Biochemist: How does a binder grip a surface where oily and aromatic side chains lie among lysines and an arginine? It has to shield the former from water without leaving the charges stranded. That is the problem at this site on CopZ, a copper-transporter protein from Streptococcus.

The target sequence is: MKHTYRVSGMKCDGCAKTVSDKLSSVIGVDEVNVDLTKNQVVVSGKTFKWLLKRSLKDTKYSLEEEIN

The starting design, a 93-residue minibinder, is: SLRMRVKRNIRMLRRLLRRMKRSTSPRVTRDLIETTELGIRTLVVILDQMEKKGKVKDEKLIRQLKGATRREIREFAREKERFIRELEDILNN

Co-folded model of the target and the binder:
């Protein structure tokens, strides 16, 4: 399953790596792809938004609404 | 109460999971079953933490749930209630 989310606060390449690393550590996540141009992330796996959102809670980045 | 809400969600998801495992519907995918199982596992860890029993041994999930606030738990309960309605639609239609 793949889910696309907008992520606020990603302004640089270093930010993308941090977001990718944090989301990749969440239980059930298989792959994370970050698109800085669109401020979006594609998450592959069997997991849910709440866990993904928590992985970023101590950062300046926020997981927004899923894009269908 | 929030604790009772979490307990109810666990009960409902377990019933739905049993129905899903018996279902022949193509809408009941392996991914859907696994996502439901993770939801139950997460709620069980949350409940164990709220009741301070320390009986659950899911270390990775415990670590990812550490410090969850009542507000965050309420949001999760709401998300699972929406998920329950989606599962009911799949199983009933």
């Amino acid at each position: 399953m793949k889910h696309t989310y907008r992520v606020s606060g990603m302004k640089c390449d270093g930010c993308a790596k941090t977001v990718s690393d944090k989301l990749s550590s969440v239980i059930g996540v298989d792959e994370v792809n970050v698109d800085l141009t669109k401020n979006q992330v594609v998450v592959s796996g069997k997991t849910f938004k709440w866990l993904l959102k928590r992985s970023l809670k101590d950062t300046k980045y926020s997981l927004e609404e899923e894009i269908n | 109460s929030l604790r009772m809400r979490v307990k109810r969600n666990i009960r409902m998801l377990r019933r739905l999971l049993r129905r899903m495992k018996r279902s022949t519907s193509p809408r009941v995918t392996r991914d859907l079953i696994e996502t439901t199982e993770l939801g139950i596992r997460t709620l069980v860890v949350i409940l164990d933490q709220m009741e301070k029993k320390g009986k659950v041994k899911d270390e990775k999930l415990i670590r990812q749930l550490k410090g969850a606030t009542r507000r965050e738990i309420r949001e999760f309960a709401r998300e699972k209630e929406r998920f329950i309605r989606e599962l009911e639609d799949i199983l009933n239609n």

Structural biologist: All the structures and outcomes here are computed by a predictive model, and none is measured. Each candidate is compared with the parent, meaning the best design so far.

Biochemist: What does p.Leu61Asp do, in the binder's third helix?

Structural biologist: It is predicted to weaken binding. Leu61 grazes the target's Ile27 and Leu51, whereas aspartate grazes only Ile27, and the binder's Lys60 stops resting against Ile27. A carboxylate is probably poorly suited to these hydrocarbon neighbours. The starting design remains the parent.

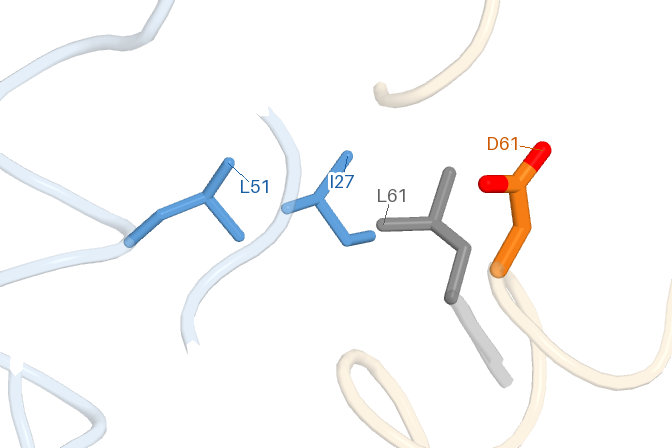
The p.Leu61Asp substitution, with the old side chain gray, the new one orange, and target Ile27 and Leu51 blue. Each close-up shows one of several predicted models, with close polar atoms joined by dashes; the text counts only contacts that most of the models share.

Biochemist: And p.Lys66Asp in a loop, together with p.Glu79Met in the fourth helix?

Structural biologist: Predicted binding is about the same, so neither is kept. Binder residue 66 still hydrogen-bonds to target Arg54 through its backbone, which needs no particular side chain. Met79 settles against target Phe48 and Trp50, which glutamate only brushes. Binder Thr35 and Lys80 also reach Phe48 as Thr42 leaves it, with no net benefit.

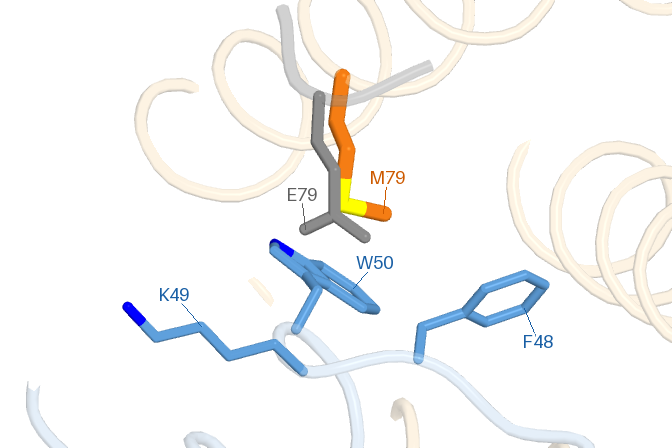
The p.Glu79Met substitution beside target Phe48, Lys49 and Trp50.

Biochemist: What about p.Glu79Leu alone?

Structural biologist: It too leaves predicted binding essentially unchanged, and the parent stays. Leucine lies against target Trp50, as binder Glu75 now does, but binder Thr42 loses target Phe48. The gains and losses may simply cancel.

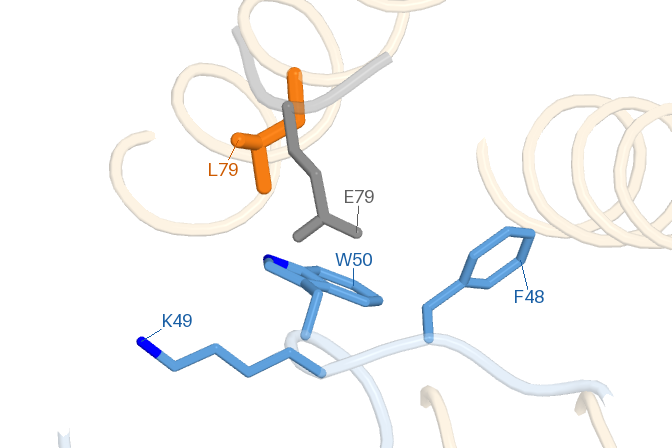
The p.Glu79Leu substitution beside target Phe48, Lys49 and Trp50.

Biochemist: How does p.Leu38Pro fare, in the second helix?

Structural biologist: It is predicted to weaken binding greatly. The parent's Leu38 nestles against target Ile27, Thr47 and Phe48, while the proline candidate cannot be placed reliably on the target. Proline has less reach and lacks the backbone hydrogen a helix uses, so both packing and helix could suffer.

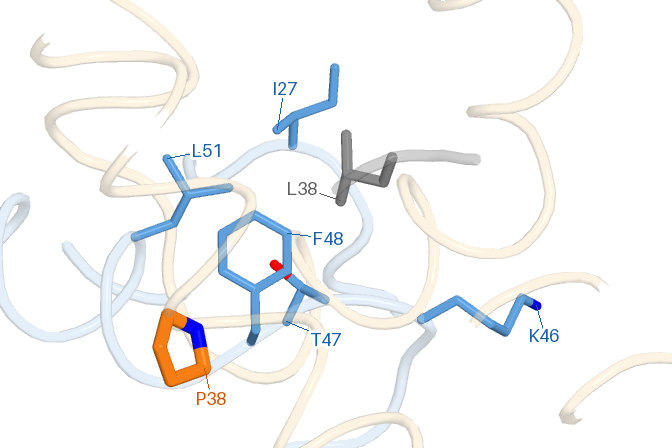
The p.Leu38Pro candidate overlaid on the parent's pose, with target Ile27, Lys46, Thr47, Phe48 and Leu51.

Biochemist: And p.Leu38Gly at the same position?

Structural biologist: Binding is again predicted to weaken sharply, with no trustworthy arrangement of the complex. Glycine removes the side chain altogether. Losing leucine's packing would explain both results, although glycine also disfavors helices, so the two causes remain entangled. Leu38 stays.

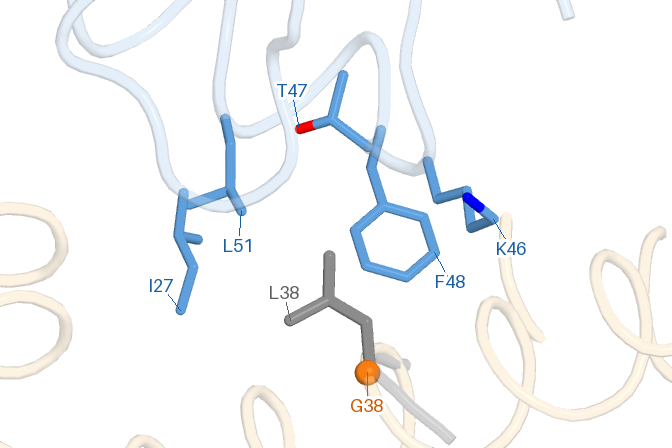
The p.Leu38Gly substitution among target Ile27, Lys46, Thr47, Phe48 and Leu51.

Biochemist: Back in the third helix, what comes of p.Leu61Phe?

Structural biologist: This substitution is predicted to weaken binding. The ring makes fuller contact with target Ile27 than leucine does, but binder Leu38 loses Ile27 and binder Thr42 loses target Phe48. The larger group seems to gain its contact at its neighbours' expense.

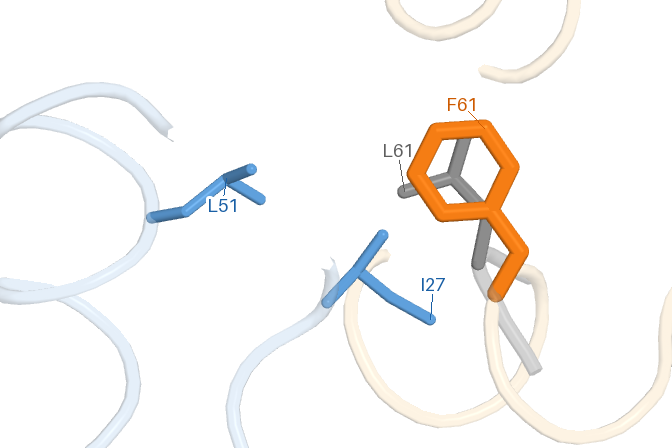
The p.Leu61Phe substitution near target Ile27 and Leu51.

Biochemist: What happens with p.Thr35Asp, in the second helix?

Structural biologist: The prediction is weaker binding. Thr35 skims target Met1, Lys46 and Thr47, and aspartate only skims Lys46 and Phe48. Binder Asp31 gains a salt bridge to Lys46 but lets go of Met1, and binder Leu38 loses target Ile27. The added charge may unsettle the surrounding packing.

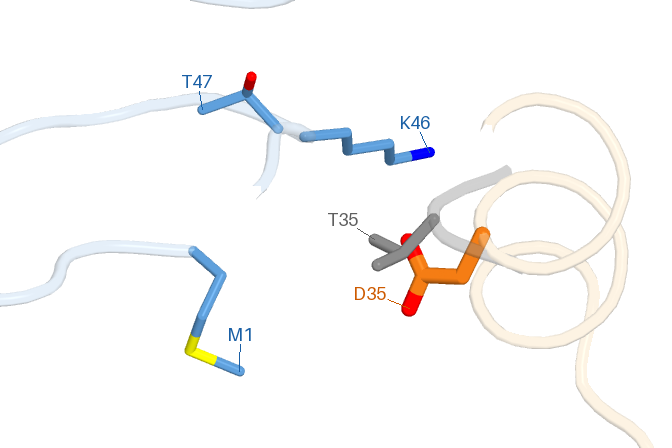
The p.Thr35Asp substitution near target Met1, Lys46 and Thr47.

Biochemist: And p.Asp31Ala, a helical turn earlier?

Structural biologist: That is predicted to weaken binding severely. Asp31 hydrogen-bonds to the backbone of target Met1 and lies against both Met1 and Lys46. Alanine's methyl group cannot make that bond, which suggests a lost polar anchor, though the modelled complex is too uncertain to show new contacts.

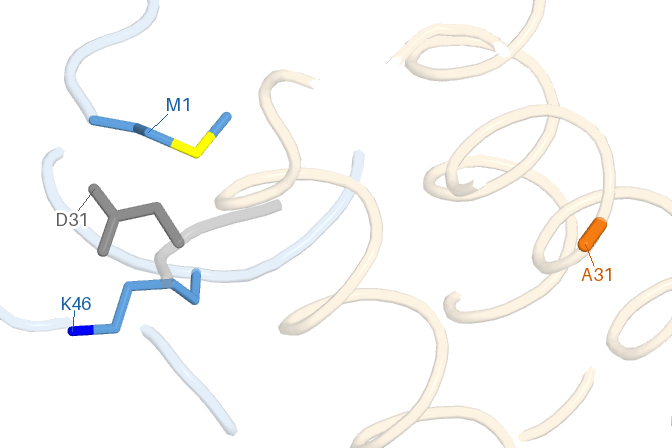
The p.Asp31Ala candidate overlaid on the parent's pose, with target Met1 and Lys46.

Biochemist: What does p.Leu65Tyr do in the third helix?

Structural biologist: It is predicted to weaken binding. Leu65 rests on target Trp50. Tyrosine gives up that contact, and although its backbone bonds to target Arg54 and binder Ala68 reaches Trp50, these apparently fail to compensate. Binder Gln64 also loses its hydrogen bond to the backbone of target Ile27.

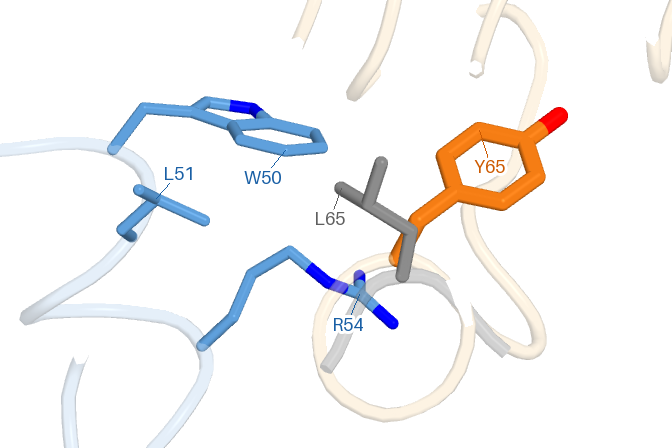
The p.Leu65Tyr substitution with target Trp50, Leu51 and Arg54.

Biochemist: How about p.Ile46Arg, in the binder's second helix?

Structural biologist: Much weaker binding is predicted. Ile46 only brushes target Trp50, and arginine finds no lasting partner on the target. So small a contact change does not explain the size of the effect. A long, charged side chain might disturb the binder's own packing, but that is conjecture.

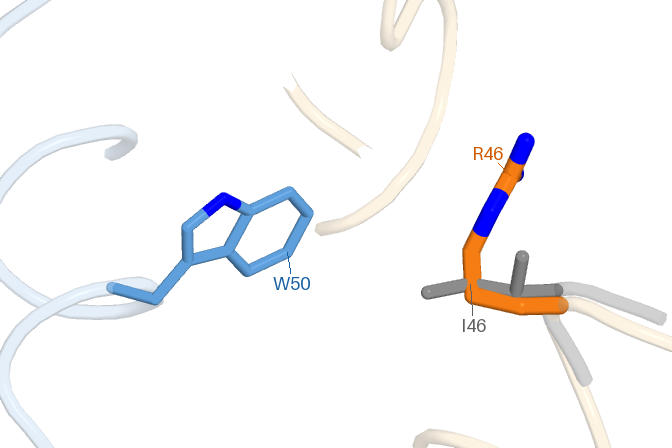
The p.Ile46Arg substitution near target Trp50.

Biochemist: Suppose the fourth helix takes both p.Phe76Val and p.Glu79Trp?

Structural biologist: Predicted binding holds roughly level, and the pair is not retained. Phe76 contacts target Phe48 and Trp50, while valine keeps only Trp50. Trp79 leans on target Lys49 and Trp50 more than glutamate does, and binder Lys80 reaches Phe48. Bulk added at one position may offset bulk removed at the other.

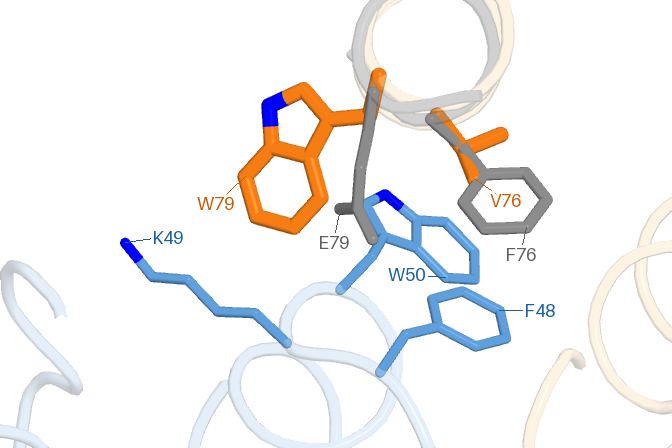
The p.Phe76Val and p.Glu79Trp substitutions with target Phe48, Lys49 and Trp50.

Biochemist: What about the charge reversal p.Arg41Glu, in the second helix?

Structural biologist: It is predicted to weaken binding. Arg41 makes glancing contact with target Ile27, and glutamate makes no persistent target contact. That offers little explanation, but adding an acid evidently need not help just because the site has basic residues.

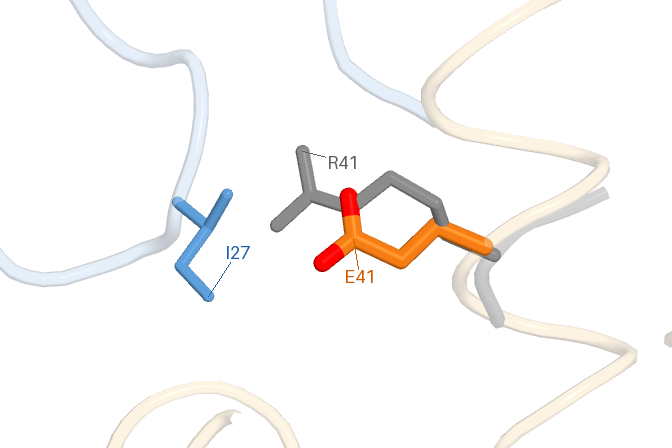
The p.Arg41Glu substitution near target Ile27.

Biochemist: And p.Thr35Leu, in the same helix?

Structural biologist: This one is predicted to strengthen binding, and the candidate becomes the parent. Where threonine only skims the surface, leucine fits against target Lys46, Thr47 and Phe48. Binder Asp31 trades its hydrogen bond to target Met1 for a salt bridge to Lys46, and binder Lys80 gains Phe48 as Thr42 loses it. Taken with the aspartate result, this suggests that position 35 suits a hydrophobic group able to reach the ring and lysine's hydrocarbon stem.

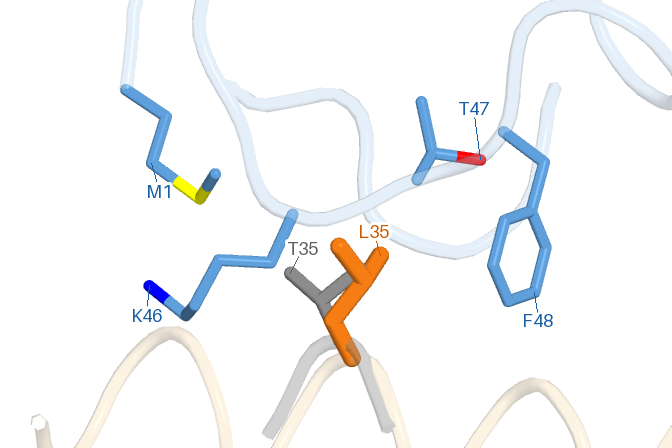
The p.Thr35Leu substitution with target Met1, Lys46, Thr47 and Phe48.

Biochemist: On that parent, what do p.Glu34Trp in the second helix and p.Glu79Met do together?

Structural biologist: They are predicted to weaken binding greatly, and no dependable pose emerges. The parent's Glu34 forms a salt bridge with target Lys46, which tryptophan cannot do, while Glu79 just grazes target Lys49 and Trp50. Since Met79 is tolerated in an earlier pair, suspicion falls on Trp34, but no candidate isolates it.

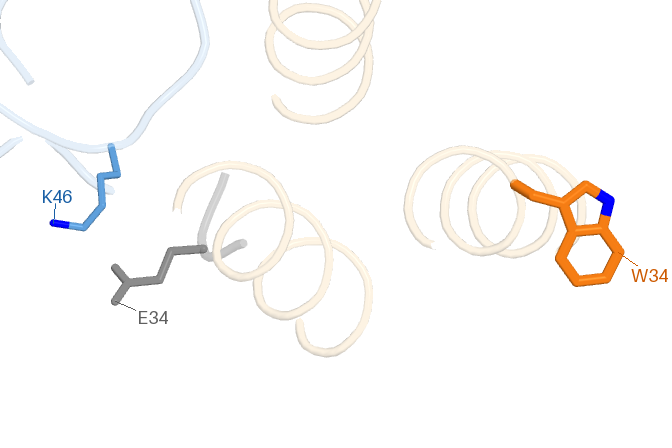
The p.Glu34Trp substitution overlaid on the parent's pose, with target Lys46.

Biochemist: What is the result of p.Ala68Tyr, in the loop after the third helix?

Structural biologist: Binding is predicted to weaken drastically. Ala68 lightly touches target Arg54, and the tyrosine candidate has no reliable placement. There may be too little room for a large ring where this loop approaches the target.

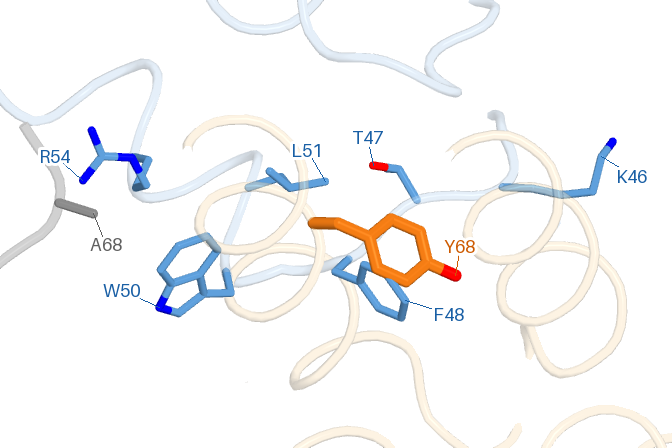
The p.Ala68Tyr candidate overlaid on the parent's pose, with target residues including Trp50, Leu51 and Arg54.

Biochemist: How does p.Leu65Phe compare with the parent?

Structural biologist: Predicted binding is much the same, so leucine stays. Phenylalanine preserves the contact with target Trp50, which may be why it is tolerated where tyrosine is not. Binder Glu79 gains a hydrogen bond to the backbone of target Lys49, while binder Gln64 loses its bonds to target Ser25 and Ile27, and binder Phe76 leaves target Phe48.

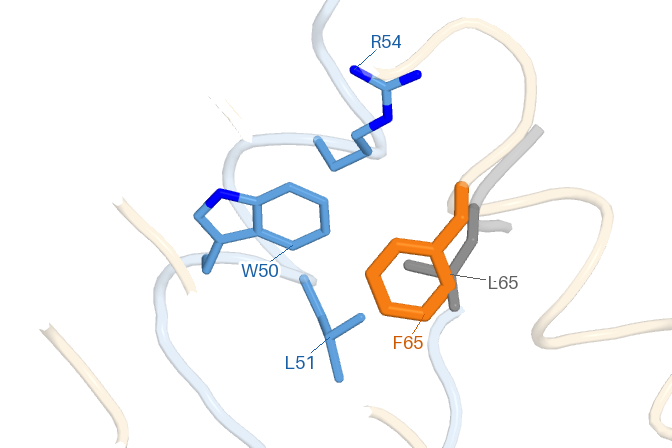
The p.Leu65Phe substitution with target Trp50, Leu51 and Arg54.

Biochemist: And p.Leu65Tyr combined with p.Glu75Gln in the fourth helix?

Structural biologist: The combination is predicted to weaken binding. Tyr65 again exchanges packing against target Trp50 for a backbone bond to Arg54, and binder Gln64 loses its bonds to target Ser25 and Ile27. Neutral Gln75 forfeits the salt bridge to target Lys53. Tyrosine is unfavorable alone, so the cost of losing that bridge is unclear.

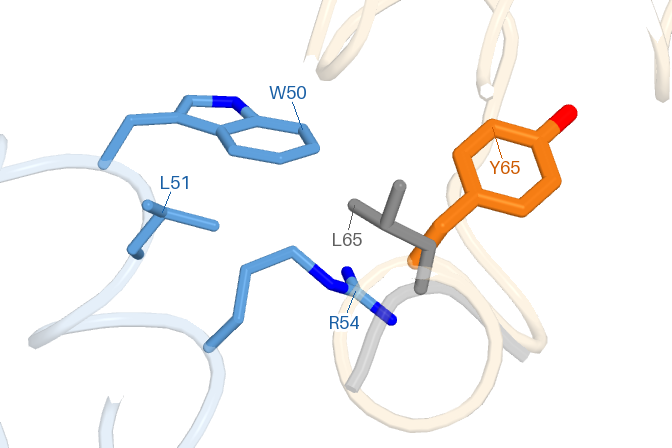
The p.Leu65Tyr substitution beside target Trp50, Leu51 and Arg54.

Biochemist: What about p.Leu65Val with p.Phe83His in the fourth helix?

Structural biologist: Together they are predicted to strengthen binding, and both pass into the new parent. Val65 keeps the contact with target Trp50 and adds the backbone bond to Arg54. Binder Ala68 reaches Trp50, and binder Leu61 shifts from target Ile27 to Leu51. The smaller valine may let this region sit closer. Neither residue at binder position 83 has a stable target contact here, but the credit still belongs to the pair.

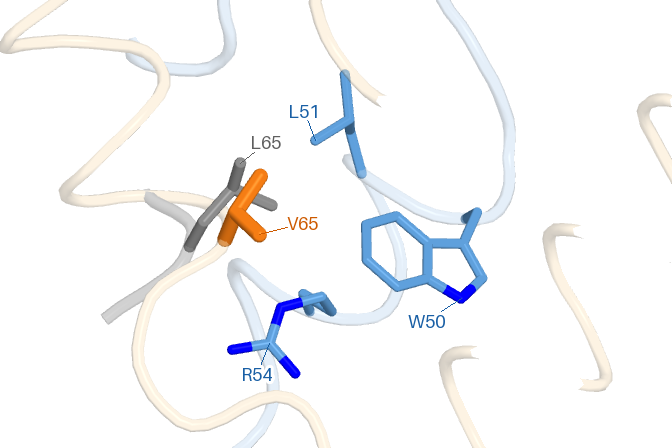
The p.Leu65Val substitution with target Trp50, Leu51 and Arg54.

Biochemist: What does p.Lys80Met do, also in the fourth helix?

Structural biologist: It is predicted to strengthen binding and is carried forward. Both side chains lie against target Phe48, but methionine is flexible without being charged, which probably suits the ring better. Binder Leu32, Leu61 and Glu79 also gain contacts with target Met1, Ile27 and Phe48, respectively.

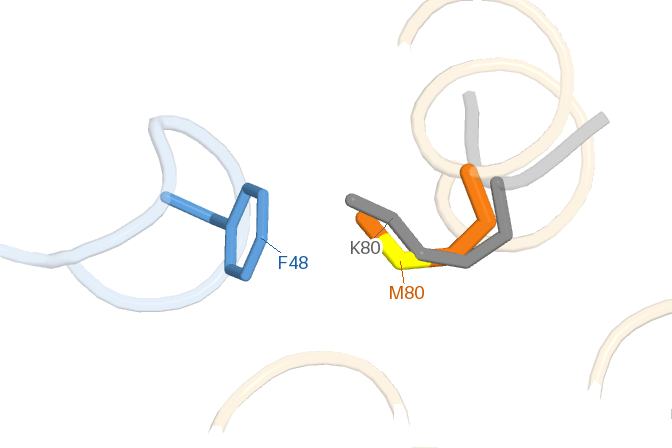
The p.Lys80Met substitution beside target Phe48.

Biochemist: Which design ranks highest overall?

Structural biologist: The one carrying p.Thr35Leu, p.Leu65Val, p.Lys80Met and p.Phe83His. It is predicted to bind far more strongly than the start, with a confidently modelled interface in which His83 also meets target Phe48.

Its sequence is: SLRMRVKRNIRMLRRLLRRMKRSTSPRVTRDLIELTELGIRTLVVILDQMEKKGKVKDEKLIRQVKGATRREIREFAREMERHIRELEDILNN

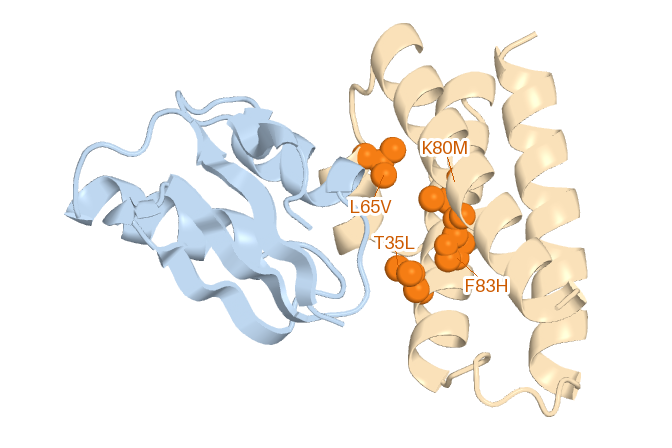
The whole final complex, with the target pale blue, the binder pale orange, and side chains that differ from the start as orange spheres.

Biochemist: So what does this target want from a binder?

Structural biologist: The predictions favor a closely fitted hydrophobic centre. Binder leucines at 35 and 38 cover target Thr47 and Phe48, and leucines at 38 and 61 cover Ile27 and Leu51. Methionine is preferred to lysine at binder position 80, against Phe48. Position 65 suits a nonpolar side chain that stays on target Trp50, with valine, accompanied by His83, faring best. Binder Phe76 spans both target rings, while position 79 accepts several side chains without clear gain.

Around that centre, the predictions favor keeping the binder's acids where they have partners: Asp31 and Glu34 at target Lys46 and, on less direct evidence, Glu72 at Arg54 and Lys57 and Glu75 at Lys53. They disfavor proline or glycine at binder position 38, alanine at 31, aspartate at 35 or 61, glutamate at 41, arginine at 46, phenylalanine at 61, and tyrosine at 65 or 68.